Biochemist: The target is a biopterin-dependent aromatic amino acid hydroxylase family profile domain-containing protein from Nitrobacteraceae.

Target sequence: MADNPFAEFSLERAIGLRWTLRDIQADRLELSPVSDEDLRVLVELGLIELHDDGPELTPSGAAVLSG

Starting antibody Fv, numbered sequentially along each chain: VH: QVQLVQSGAEVKKPGSSVKVSCKASGGSISKHAISWVRQAPGQGLEWMGWINPKQDETNYAQKFQGRVIITADESSNTAYMELNSLKSEDTAVYYCAKQKVIYNLSPGLTVALALAIWGQGTMVTVSS VL: DIVLTQTPLSLPVSLGDQASISCRSSQSLVNSVGETQLHWYLQKPGQSPKLLIYKVSNRFSGVPDRFSGSGSGTDFTLKISRVEAEDLGVYFCSQRLDGPPITFGAGTKLELK

Predicted complex (target, then binder):
């Protein structure tokens, strides 16, 4: 798909990154640990931004979860 | 900047209960977990439990299971810790502490969840 | 629960000395995603604890570079290259593996000889 930001990743990796986005959206990082690598990748892809009170989804990141 | 202000010192008799409050200002208590940590005189830190208001989750250390109740009231931006069936061994300073996401972008992204914001502590003395 | 054992429990120093504090965990602190959430706190006399080092080796905002943390797995060390008077107090290591429970070491009191 032309709009798949995870196209270059393995299926397993892409599933993991989507779950990390869901955990950020639900604000549950305290119960579902997230790796620095996942956060770095998601920032680089423009799917999350870092704020004073934690990571948040960008509009692009939210769109990934609503498709 | 978030600050945590706790209720004043209390003197209690064995067998009674105490409820300590922890009011947040400069931010919402519902964003991240609020922990309660106690310290007996001359002793170390002991985690009692936490509440994550957003996830509607509580978790208590095994030692306090059944005696501690941790709650939060988002409308007053205040967390509470109630400890029941008090004993002399419960004499301690009780702290609330807020977990915060901490990150550093240099040299590479590093993110941690740590107790970065602490209340001033509440002395609870249990004596007959 | 994960037990953190700190040594020494008391560390007498002269100002300007190097200090080294050990924290040993009863099990590996590498969590399910490969991260290590081991933190260090300093409690100065009469004060609440304050975060000093997070995630093994990262200094919290405002912490001088004379403080350094290191270690992996089960063995961790906090070092102070040149002790100053403001560094006196009790140091605690803490862990939160994948989440609760959080546990602390018993503390190391850094005090003047």
């Amino acid at each position: 798909m032309a709009d798949n930001p995870f196209a270059e990743f393995s299926l397993e990796r892409a599933i993991g990154l989507r779950w990390t986005l869901r955990d950020i959206q639900a604000d549950r990082l305290e119960l579902s640990p997230v790796s620095d690598e996942d956060l770095r990748v998601l920032v680089e892809l423009g799917l999350i931004e870092l704020h004073d009170d934690g990571p948040e989804l960008t509009p692009s990141g939210a769109a990934v979860l609503s498709g | 900047q978030v600050q945590l202000v706790q209720s004043g010192a209390e003197v209690k008799k064995p067998g009674s209960s105490v409820k300590v409050s922890c009011k947040a200002s400069g931010g919402s208590i519902s964003k991240h977990a609020i922990s309660w940590v106690r310290q007996a005189p001359g002793q170390g830190l002991e985690w009692m439990g936490w509440i994550n208001p957003k996830q509607d989750e509580t978790n208590y250390a095994q030692k306090f299971q059944g005696r501690v109740i941790i709650t939060a009231d988002e409308s007053s931006n205040t967390a509470y810790m109630e400890l029941n069936s008090l004993k002399s061994e419960d004499t301690a300073v009780y702290y609330c502490a807020k977990q915060k996401v901490i990150y550093n972008l240099s040299p590479g992204l590093t993110v941690a969840l740590a107790l970065a914001i602490w209340g001033q502590g509440t002395m609870v003395t249990v004596s007959s | 629960d994960i037990v953190l054992t700190q040594t020494p429990l008391s560390l007498p120093v002269s100002l300007g000395d190097q200090a080294s504090i050990s924290c040993r965990s009863s099990q590996s602190l590498v969590n399910s995603v490969g991260e290590t959430q081991l933190h260090w706190y300093l409690q100065k006399p009469g004060q609440s604890p304050k975060l000093l080092i997070y995630k093994v080796s990262n200094r919290f905002s405002g912490v001088p570079d004379r403080f350094s943390g290191s270690g992996s797995g089960t063995d961790f060390t906090l070092k102070i290259s040149r002790v100053e008077a403001e560094d006196l107090g009790v140091y605690f290591c803490s862990q939160r593996l994948d989440g609760p429970p959080i546990t602390f070491g018993a503390g190391t009191k850094l005090e003047l000889k």

Structural biologist: Every structure and outcome here reflects how a prediction model sees the interface, not a laboratory measurement.

Biochemist: What do VH Q99R and L105M do?

Structural biologist: VH Q99 hydrogen-bonds to target E30, and VH L105 grazes target L50. Predicted affinity holds level, so the start remains the running best. Arginine forms a salt bridge with E30 and methionine rests against L50, apparently without net benefit.

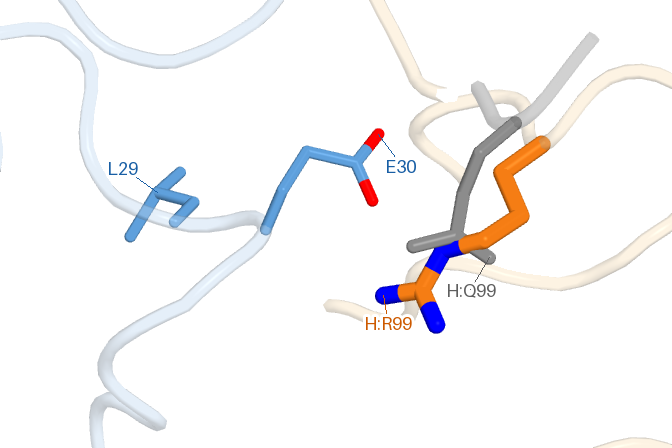
VH Q99R near target L29 and E30, with the old side chain gray, the new orange and target residues blue. These views use one predicted model apiece and draw its polar contacts as dashes; the discussion ignores those that don't recur across predictions.

Biochemist: And VH P53L?

Structural biologist: The proline has no consistent target contact. The variant scores above the start and becomes the running best. Leucine finds no steady partner either, but VH K31 gains a salt bridge to target D53 and VH N52 a hydrogen bond to target E30, suggesting that CDR-H2 settles differently.

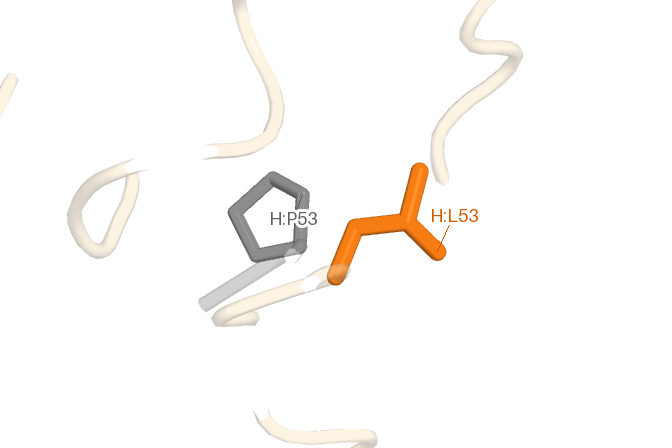
VH P53L, with no target residue close enough to draw.

Biochemist: What about VL K55Y?

Structural biologist: The lysine pairs with target D36. The modelled interaction gets much weaker, and the swap is dropped. No reliable pose emerges; perhaps the bulky ring fits poorly there.

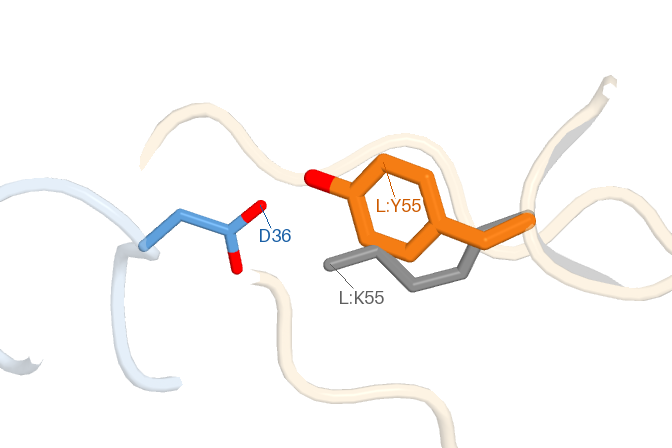
VL K55Y laid onto the earlier design's pose, beside target D36.

Biochemist: VH V111R with VL S32N?

Structural biologist: The valine lies against target L39, while the serine brushes target P33. By the model, this variant is far less likely to bind than the running best. Its placement is uncertain. Arginine may suit the nonpolar contact poorly, but neither swap is isolated.

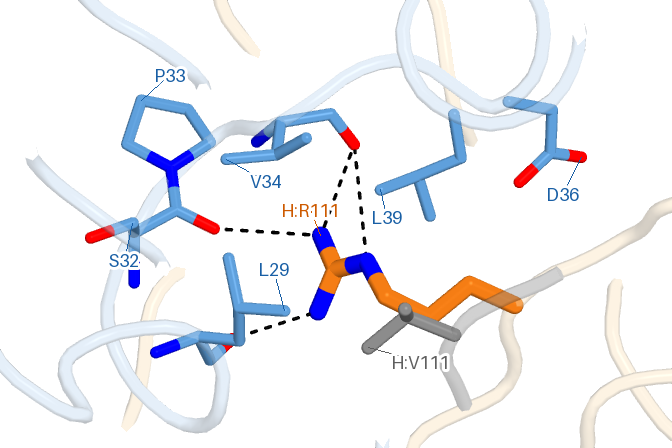
VH V111R with target L29, S32, P33, V34, D36 and L39.

Biochemist: How do VH L113F and VL V33Y fare?

Structural biologist: The leucine touches target E30, and the valine covers target P33, V34 and S35. The pair is predicted to be tolerated, without improvement, and isn't kept. Phenylalanine adds target L29 and V34, and tyrosine retains valine's partners. Hydrogen bonds lost from VH Q99 and T110 may offset the extra packing.

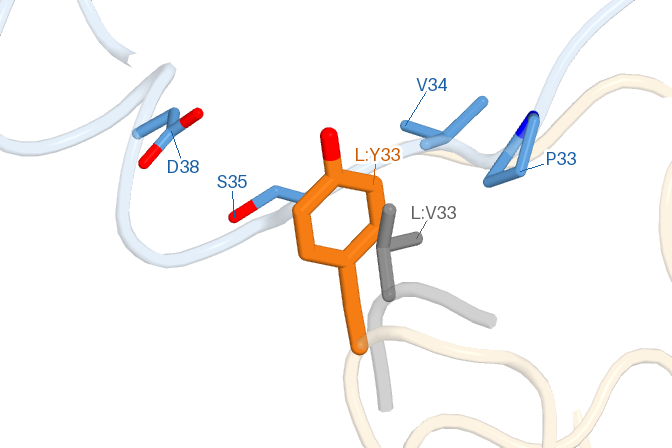
VL V33Y with target P33, V34, S35 and D38.

Biochemist: VH K31R plus VL E35N?

Structural biologist: The lysine contacts target D27 and D53; the glutamate touches target S35 and hydrogen-bonds to D36's backbone despite their like charges. The variant scores about level with the running best, which stays. Arginine bridges to target D27 and E56 instead of D53, while asparagine sheds both repulsion and hydrogen bond, so the trades may cancel.

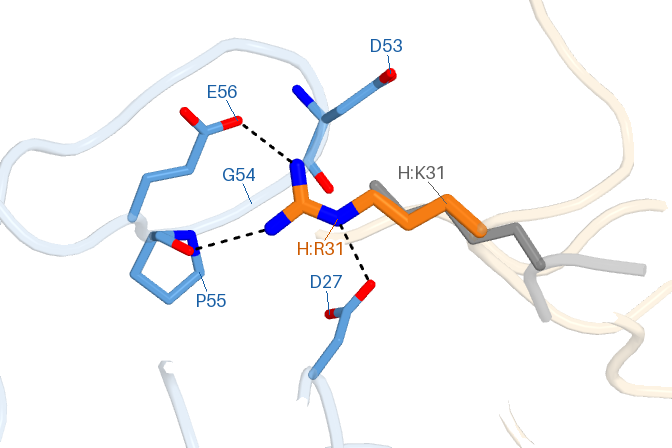
VH K31R with target D27, D53, G54, P55 and E56.

Biochemist: What happens with VH K54Y and Y103K?

Structural biologist: VH K54 pairs with target D27, and VH Y103 leans on target L50 and G54. Predicted affinity decreases sharply, so neither is kept. There is no dependable pose to inspect; losing the salt bridge, the aromatic packing or both could be responsible.

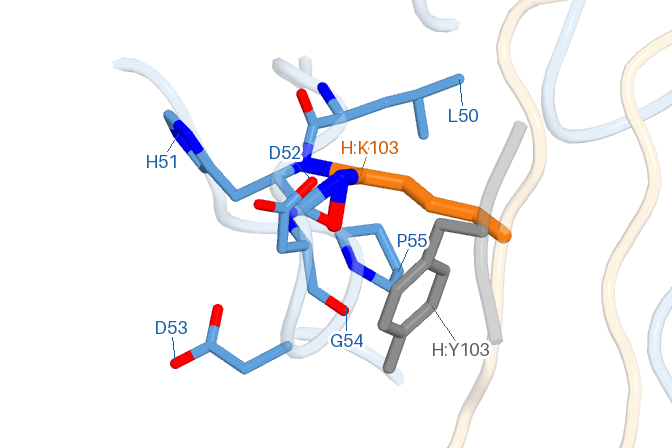
VH Y103K with target L50 through P55.

Biochemist: And VH N52L with V101W?

Structural biologist: The asparagine hydrogen-bonds to target E30; the valine has no steady partner. The modelled interaction gets stronger, and both swaps join the running best. Leucine meets target E30 and L31, while tryptophan spans target L29, D53, G54 and P55. The large ring plausibly fills space valine couldn't reach, though the credit belongs to the pair.

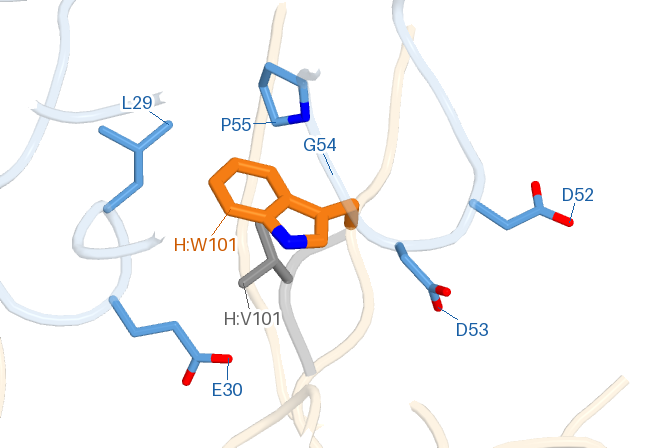
VH V101W with target L29, E30 and D52 through P55.

Biochemist: What about VH A33H and W101S?

Structural biologist: The alanine's backbone hydrogen-bonds to target E30, and the tryptophan covers the patch just described. This variant scores far below the running best. Histidine adds a hydrogen bond to E30, but serine scarcely reaches the target, and VH Y103 loses target H51. Removing the ring is the likelier cause, although histidine may contribute.

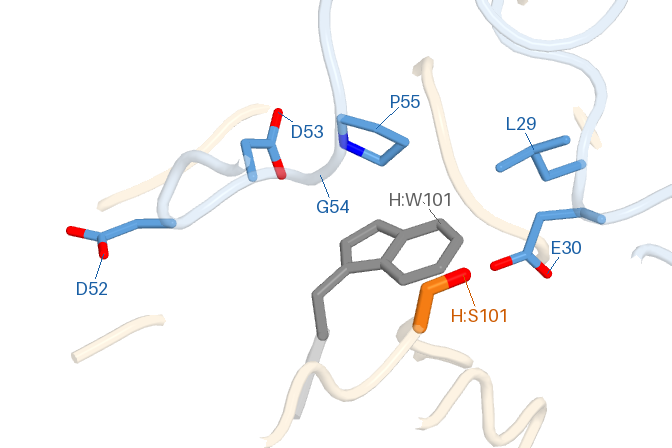
VH W101S with target L29, E30 and D52 through P55.

Biochemist: VH L52H together with L109N?

Structural biologist: VH L52 touches target E30 and L31; VH L109 nestles against target L39, R40 and L50. The pair is predicted to be damaging and is dropped. Histidine hydrogen-bonds to E30, while asparagine only skims target D36 and R40, probably too polar to replace leucine's packing.

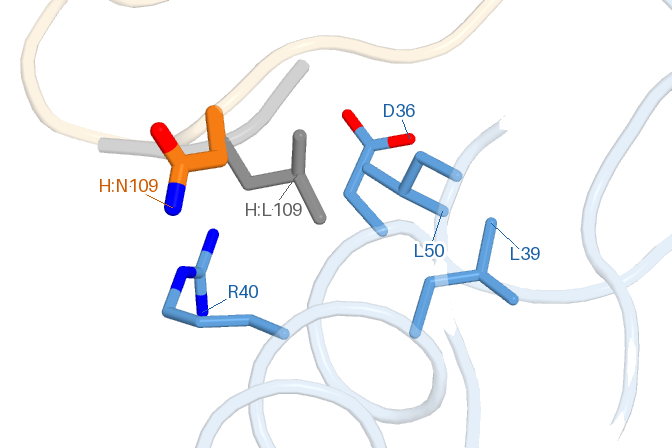
VH L109N with target D36, L39, R40 and L50.

Biochemist: How about VL E35D and D98R?

Structural biologist: VL E35 contacts target S35 and D36, and VL D98 rests on target P33. Predicted affinity hardly moves, so the running best stands. The shorter aspartate retains only the repulsion with D36, and arginine has no stable contact, suggesting that the original contacts contribute little.

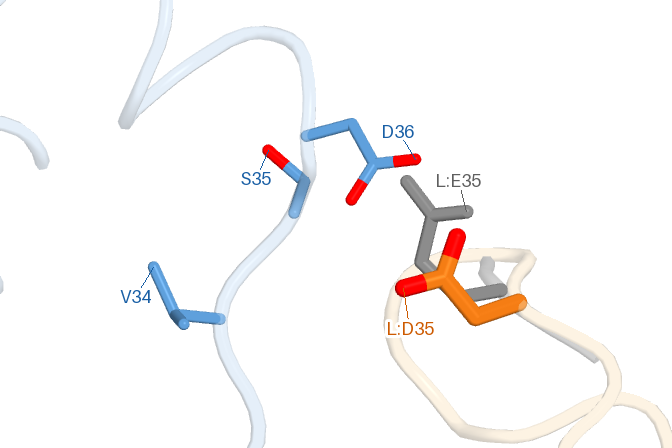
VL E35D with target V34, S35 and D36.

Biochemist: And VH L109K with L113F?

Structural biologist: VH L109 sits against target L39, R40 and L50, and VH L113 against target E30. The modelled interaction gets weaker, and neither swap stays. Lysine gives up the packing, leaving a backbone hydrogen bond to R40; phenylalanine adds target L29. Since L113F was tolerated in another pairing, the charge at VH 109 is the likelier problem.

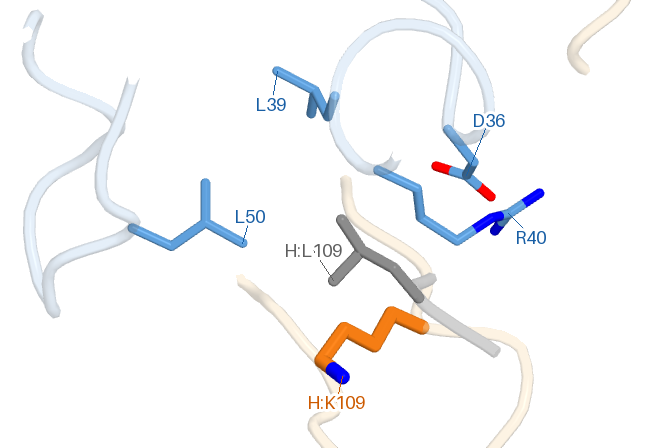
VH L109K with target D36, L39, R40 and L50.

Biochemist: What does VH L52H do alone?

Structural biologist: The leucine contacts target E30 and L31. The swap is predicted to be tolerated, leaving the running best unchanged. Histidine hydrogen-bonds to E30 while VH W50 picks up L31, seemingly an even exchange. That points to VH L109N as the damaging half of the earlier pair.

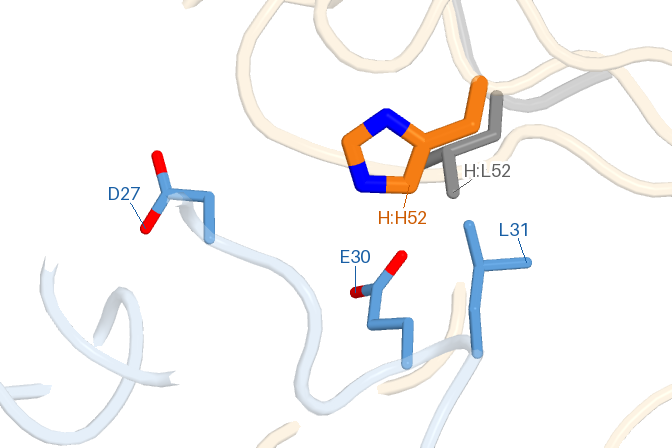
VH L52H with target D27, E30 and L31.

Biochemist: VH E57D with VL K55S?

Structural biologist: The glutamate just reaches target L31, and the lysine pairs with target D36. Predicted affinity increases, making this the running best. Aspartate and VH W50 settle against L31, VH K54 gains a salt bridge to target E30, and serine has no steady contact. A closer CDR-H2 fit may explain it, though neither swap is isolated. The D36 bridge looks dispensable, so tyrosine's earlier cost probably came from bulk.

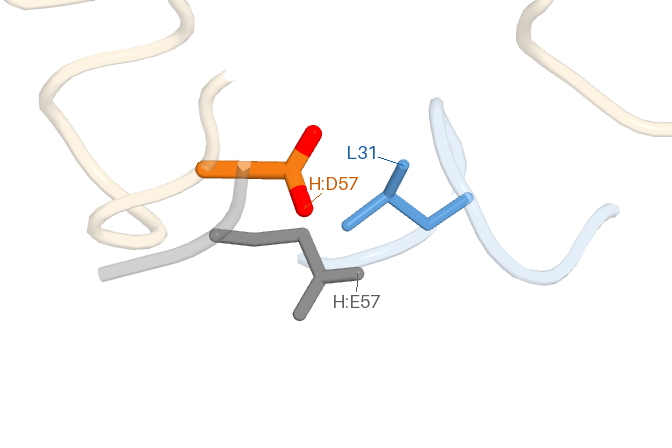
VH E57D beside target L31.

Biochemist: What about VH Q99R with VL D98H?

Structural biologist: The glutamine now only grazes target E30, and the aspartate lies on target P33. The variant scores below the running best. Arginine bridges to E30, histidine leaves P33, and VH K54 and W101 lose their E30 contacts. Arginine, tolerated earlier, may now compete with those residues, but histidine could also be responsible.

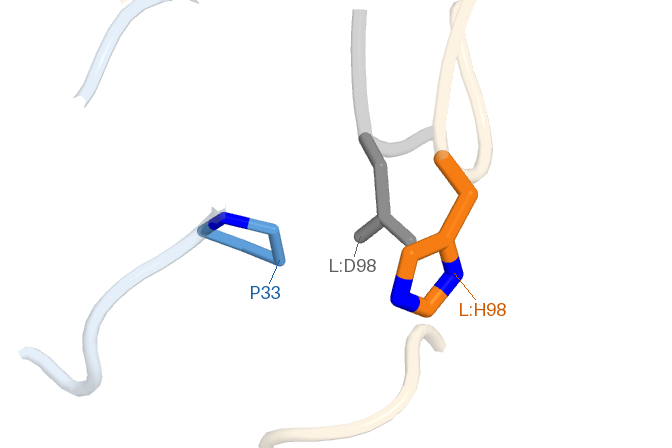
VL D98H beside target P33.

Biochemist: Which design comes out best overall?

Structural biologist: The one carrying VH N52L, P53L, E57D and V101W with VL K55S. It scores far above the start, with a confidently predicted interface.

Its sequence: VH: QVQLVQSGAEVKKPGSSVKVSCKASGGSISKHAISWVRQAPGQGLEWMGWILLKQDDTNYAQKFQGRVIITADESSNTAYMELNSLKSEDTAVYYCAKQKWIYNLSPGLTVALALAIWGQGTMVTVSS VL: DIVLTQTPLSLPVSLGDQASISCRSSQSLVNSVGETQLHWYLQKPGQSPKLLIYSVSNRFSGVPDRFSGSGSGTDFTLKISRVEAEDLGVYFCSQRLDGPPITFGAGTKLELK

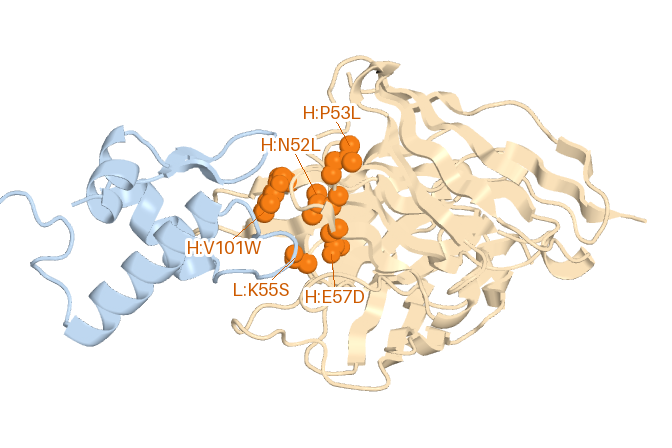
The whole final complex, target pale blue and binder pale orange, with side chains that differ from the start as orange spheres.

Biochemist: What does this target want from a binder?

Structural biologist: The predictions favor nonpolar packing from CDR-H3: a large aromatic at VH 101 over target L29 and D53 through P55, and leucine at VH 109 against target L39, R40 and L50. They also favor keeping VH Y103, V111 and K54, the last paired with target D27 and E30, though all this rests on paired swaps.

In CDR-H2, leucine is preferred to proline at VH 53, leucine or histidine serves at VH 52, and aspartate fits at VH 57 beside target L31. VL 33 and 35 appear permissive, while VL 55 accepts a small serine.

The predictions argue against tyrosine at VL 55, polar or charged replacements for the CDR-H3 packing residues, and shrinking VH 101. Although this site is acidic, no variant that adds arginine improves predicted affinity.